# Side-chain changes at a nanobody's interface with a CheW-like protein

A surface that mixes exposed leucines and glycine-containing loops with arginines and glutamates poses an awkward chemical problem. A binder has to cover the nonpolar parts without stranding a charge or crowding the backbone. The target here, a CheW-like domain-containing protein from Anaeromyxobacter, offered such a site to a nanobody.

Target sequence: MSARATLEELRAEFDAAFDAPPAGPAPAEVPLLVLRAGAGRVAVRALETGGLVACGRIEPVPSRRRELLGVTGLRGTLLPVYGLARLLGLEEGGEAPRWLLLAGGPARLGLAFGALEAYRRVPAAALEAARGGAGPLRELVRLEGAAVPVASLPALLREIGLS

Starting nanobody: QVQLQESGGGLVQPGGSLRLSCAASGDVSSIRKVGWYRQSPGKQRELVATINLLGNTKHVYSVKGRFTISRENAKNAWYLQMNSLKPEDTGVYYCHARRAMRGDSWGQGTQVTVSS

All structures and binding outcomes were computed, and none was measured in the lab. Numbering runs sequentially along each chain, not by an antibody scheme. Each variant was made from, and compared with, the best design so far, called the parent. All changes were in the nanobody's binding loops, CDR1 to CDR3.

## 1. R32P, N52Y, L54R, R102K

This variant was predicted to be far less able to bind the target. In the parent, CDR1's R32 hydrogen-bonded to the backbone of target L87, lay against L88, G89 and P136, and formed a salt bridge with E159. Proline can supply neither polar interaction. L54R put a charge where CDR2 had met target L90 and P149, while binder N52 and R102 had only grazed the target. The variant had no reliable pose, so its new contacts were unknown.

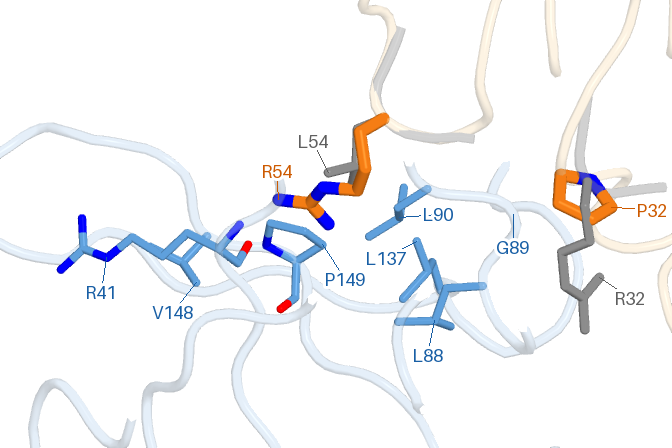
L54R and R32P superimposed on the parent's pose near target L88, L90 and P149, with old side chains gray, new ones orange and target residues blue. The close-ups each come from a single predicted structure, whose polar contacts are dashed; the text counts only contacts that most of the models share.

## 2. K33H, L53Y, R98Q, A100Q

Introducing these changes was expected to lower binding sharply. CDR1's K33 had paired with target E91, and CDR2's L53 had rested against A134 and L137. Histidine is mostly neutral, and tyrosine may have been too bulky. In CDR3, R98Q removed a like charge beside target R66, and A100 had been peripheral. Any benefit was hidden, since no dependable complex emerged.

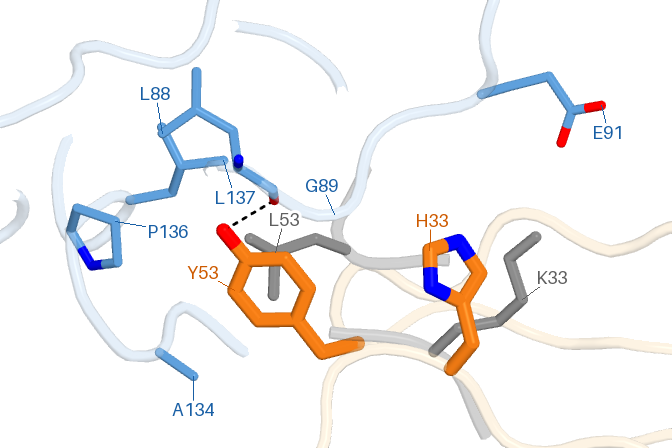
L53Y and K33H near target E91, A134 and L137.

## 3. R32K, L53F, A100V, R102G

With these changes introduced, predicted affinity fell steeply. Lysine kept the charge of binder R32 but lacked its broad, hydrogen-bonding guanidinium group, and phenylalanine enlarged the side chain facing target L137. Binder A100 and R102 had made only glancing contacts. The variant could not be placed with confidence, and no change could be singled out.

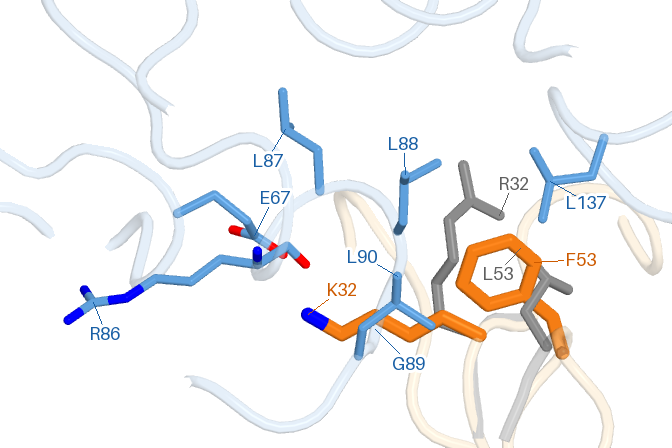
R32K and L53F superimposed on the parent's pose near target L87, L88 and L137.

## 4. R32K, L53P, R102H

This variant was expected to bind less tightly than the parent. Binder K32 kept the salt bridge to target E159 but lost the hydrogen bond to L87 and the contacts with L88, G89 and P136. Charge alone apparently did not reproduce arginine's fit. Binder P53 met target G89 instead of A134 and L137, and H102 made no lasting contact. The unchanged M101 in CDR3 also lost touch with target E159.

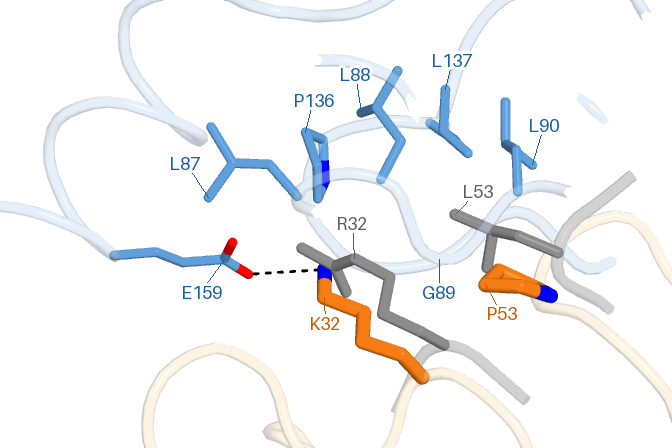
R32K and L53P near target L87, G89, L137 and E159.

## 5. R32L, R98E, A100P

The modelled variant was far less able to bind. Leucine at binder position 32 could offer nothing polar to target L87 or E159. R98E placed an opposite charge near target R66, attractive in principle, while A100P constrained the CDR3 backbone. With no trustworthy pose, these effects could not be separated.

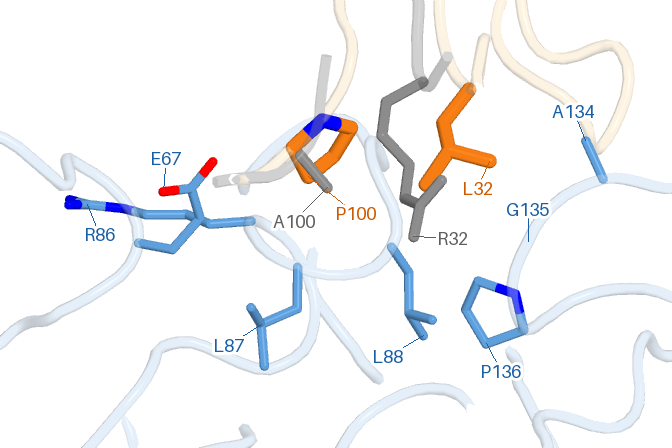
R32L and A100P near target E67, L87 and P136.

## 6. R32N, K33R, R99F, M101F

Introducing this set was predicted to weaken binding greatly. Binder M101 had nestled among target R65, E67, Y82, L87, E159 and I160, with its backbone hydrogen-bonded to E67. A rigid ring may not fit where flexible methionine did. R32N shortened and neutralized another well-connected side chain, K33R kept its charge, and R99 had only brushed target E67. The new arrangement remained unresolved.

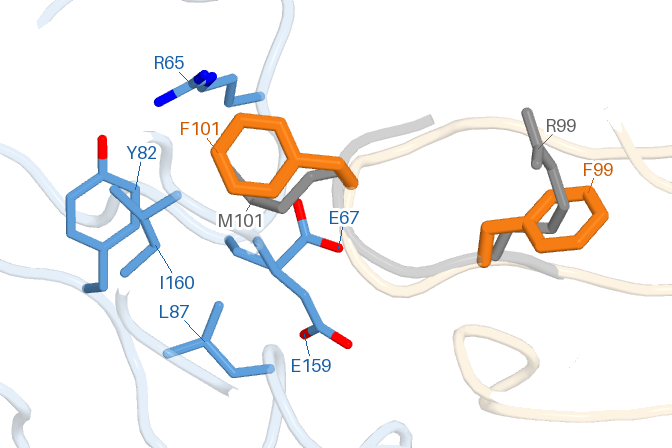
M101F and R99F superimposed on the parent's pose near target E67, Y82 and I160.

## 7. R32L, L54Y, M101Y

With these changes, computed affinity dropped far below the parent's. Binder R32 again lost its polar end, and tyrosines replaced the aliphatic side chains that had met target L90 and P149 (binder L54) and the Y82 and I160 patch (binder M101). Crowding was plausible, but there was no credible pose to confirm it.

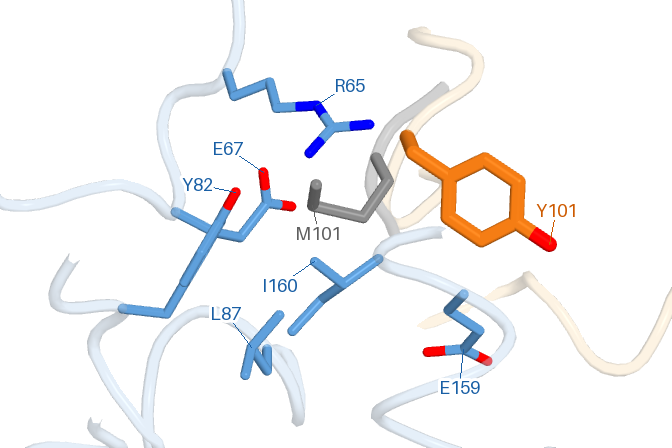
M101Y superimposed on the parent's pose near target Y82, L87 and I160.

## 8. S29T, K33R, L53M, L54G

This variant was expected to bind much less tightly. Three changes were chemically mild, including S29T at a CDR1 position that had skirted target G135, R138 and E159. L54G, however, removed the side chain covering target L90 and P149 and probably loosened CDR2. That made it a likely contributor, though no binding mode was established.

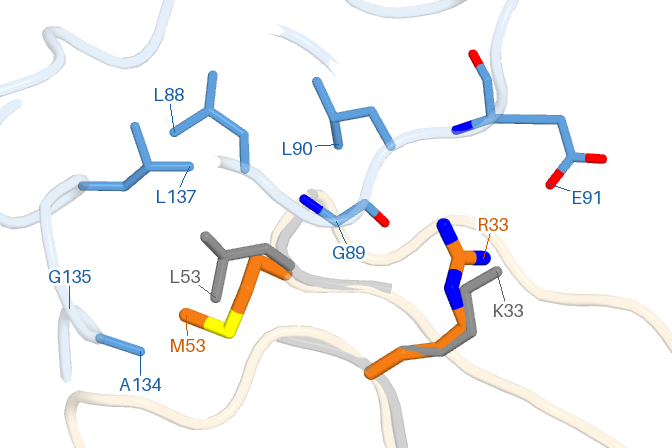
K33R and L53M superimposed on the parent's pose near target E91, A134 and L137.

## 9. S29R, L53Y, L54P

These changes were predicted to leave the nanobody far less able to bind. S29R brought a positive charge toward target R138. The other two replaced both CDR2 leucines, which had covered target A134, L137, L90 and P149, with a large ring and a backbone-restricting proline. Repulsion and poor fit were both possible, but the pose was too uncertain to tell.

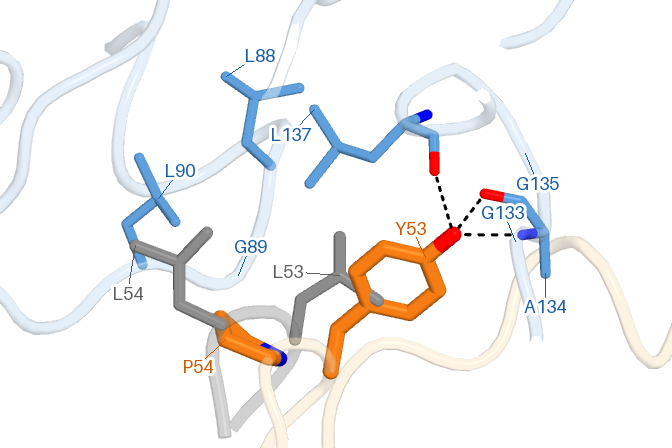
L53Y and L54P near target L90, A134 and L137.

## 10. R32K, M101K, R102N

Introducing these changes was expected to lower binding severely. M101K put a charge among target Y82, L87 and I160, where shedding its water would probably be costly despite nearby glutamates. R32K had already been accompanied by lost contacts in variant 4, and R102N removed a charge at the edge of target E159. No convincing complex was obtained.

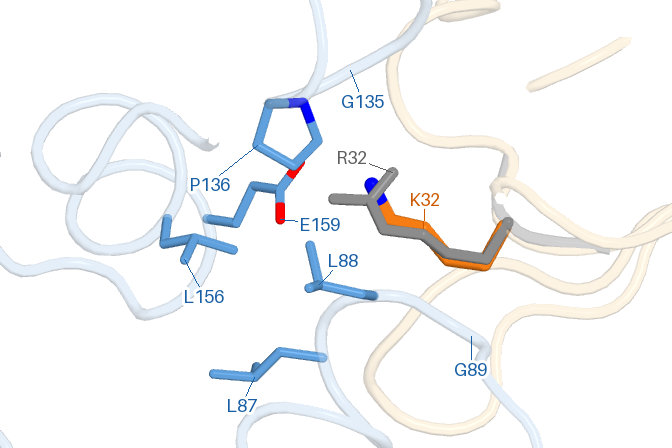
R32K superimposed on the parent's pose near target L87, P136 and E159.

## 11. K33A, L53N, R98Y

With this set, predicted affinity fell steeply, although binder R32 and M101 were intact. K33A removed the salt bridge to target E91 and left only a methyl group. L53N offered a polar amide to nonpolar A134 and L137, and R98Y gave target R66 a neutral ring. Lost nonpolar cover was a reasonable suspicion, which the unsettled pose could not confirm.

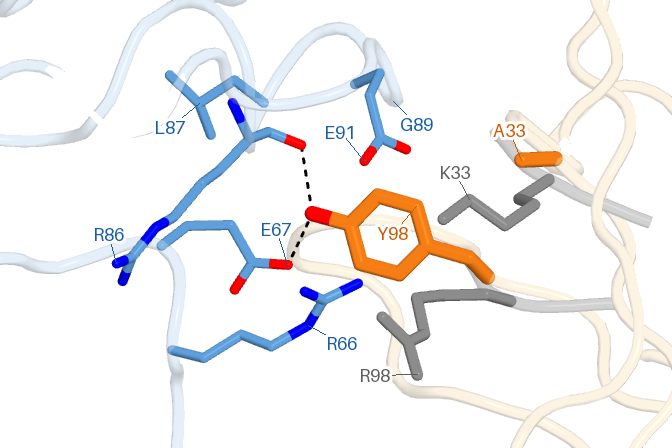
R98Y and K33A near target R66, G89 and E91.

## 12. R32H, L53F, L54R, R102W

This variant was expected to bind far less tightly than the parent. Histidine lacked the reach of binder R32 toward target L87 and E159. CDR2 gained bulk beside target L137 and a charge beside L90 and P149, while R102W added a large ring at the rim. The variant found no well-defined position on the target.

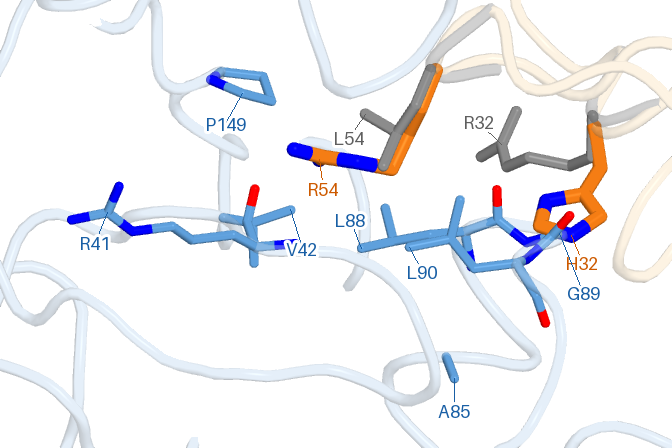
R32H and L54R superimposed on the parent's pose near target L88, L90 and P149.

## 13. S29D, K33I, N56T

This variant was predicted to be better able to bind the target. Where serine had made only fleeting contact, binder D29 lay against target G135 and formed a salt bridge with R138. Binder I33 gave up the E91 salt bridge and settled against target G89, whose lack of a side chain leaves backbone exposed. CDR2 position 56 had no stable contact before or after. The new charge pair and packing plausibly explained the gain, though neither was tested alone. All three changes were carried forward into the new parent.

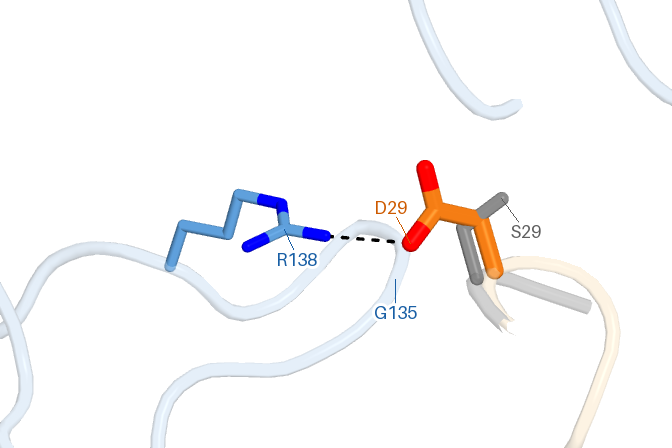
S29D near target G135 and R138.

## 14. L54V, G55N, R98E, G103P

Introducing these changes was predicted to raise binding further. Binder E98 turned a like-charge encounter with target R66 into a salt bridge, the clearest chemical explanation. The same change had appeared in variant 5, where R32L and A100P may have outweighed it. Binder V54 kept the contacts with target L90 and P149 using a smaller nonpolar side chain. Positions 55 and 103 stayed clear of the target, so contacts did not explain any effect they had. All four changes were carried forward.

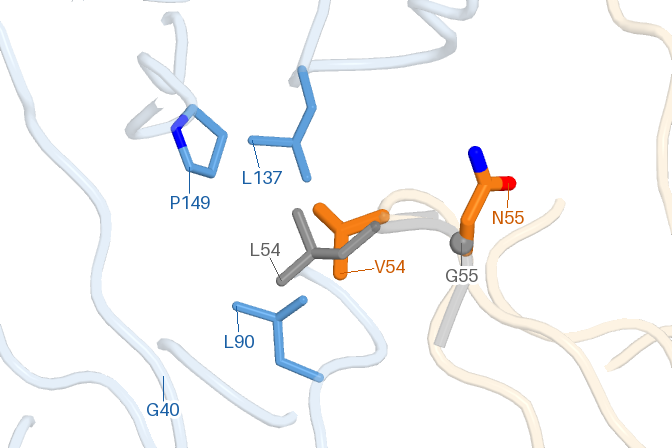
L54V and G55N near target L90, L137 and P149.

## 15. D29H, N52L, M101Y, D104E

With these changes, computed affinity fell far below the new parent's. D29H removed the negative partner of target R138, and M101Y again put a ring into methionine's niche. CDR3's D104 had formed a salt bridge with target R66 in this parent, and glutamate kept that charge but lengthened the side chain. Binder N52 had lightly touched target G89, L90 and E91. Without a reliable pose, the loss could not be apportioned.

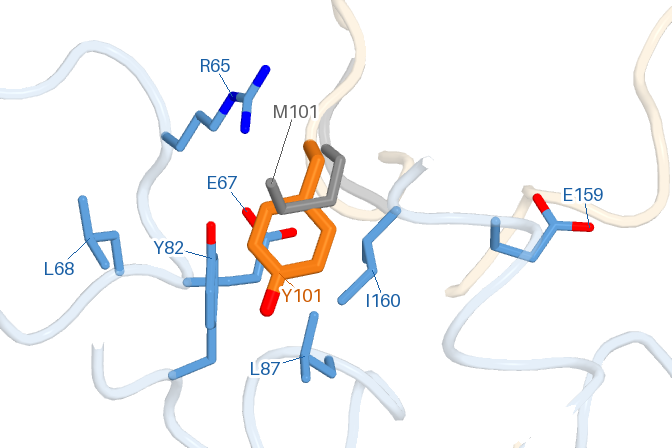
M101Y superimposed on the parent's pose near target Y82, L87 and I160.

## The final design

Variant 14 was the best overall, carrying S29D, K33I, L54V, G55N, N56T, R98E and G103P. It was predicted to bind far better than the starting nanobody, with a confidently modelled interface.

Final sequence: QVQLQESGGGLVQPGGSLRLSCAASGDVDSIRIVGWYRQSPGKQRELVATINLVNTTKHVYSVKGRFTISRENAKNAWYLQMNSLKPEDTGVYYCHAERAMRPDSWGQGTQVTVSS

In the final model, binder T56 and K58 lay against target E91, with K58 supplying a salt bridge. Framework R71 and N73 hydrogen-bonded to the backbone of the target's G132 loop. Binder R102 hydrogen-bonded to the backbone of target E159, while R32 no longer showed its salt bridge to that residue.

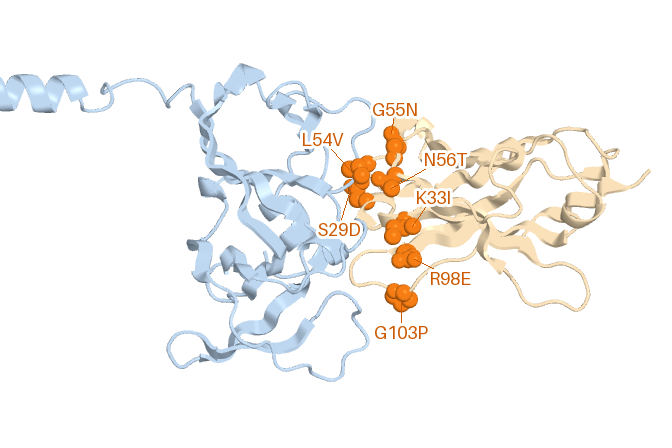
The final complex, with the target pale blue, the binder pale orange and the side chains that differ from the start as orange spheres.

## What this target wants from a binder

The predictions favored keeping binder R32, which combined a hydrogen bond to the target's L87 backbone with packing along L88, G89 and P136, and M101, which fitted among target Y82, L87 and I160. They also favored modest aliphatic side chains: I33 against target G89, L53 against L137, and valine or leucine at 54 against L90 and P149. Around this core they favored complementary charges, with binder D29 facing target R138, E98 and D104 facing R66, and K58 facing E91.

They disfavored replacing binder R32, even with lysine, putting aromatic rings or charges at 53, 54 or 101, and putting proline at 53 or proline or glycine at 54. Positive charges facing the target's arginines also looked unfavorable. Because every variant carried several changes, these preferences are inferences from combinations, and none has been shown for a single residue alone.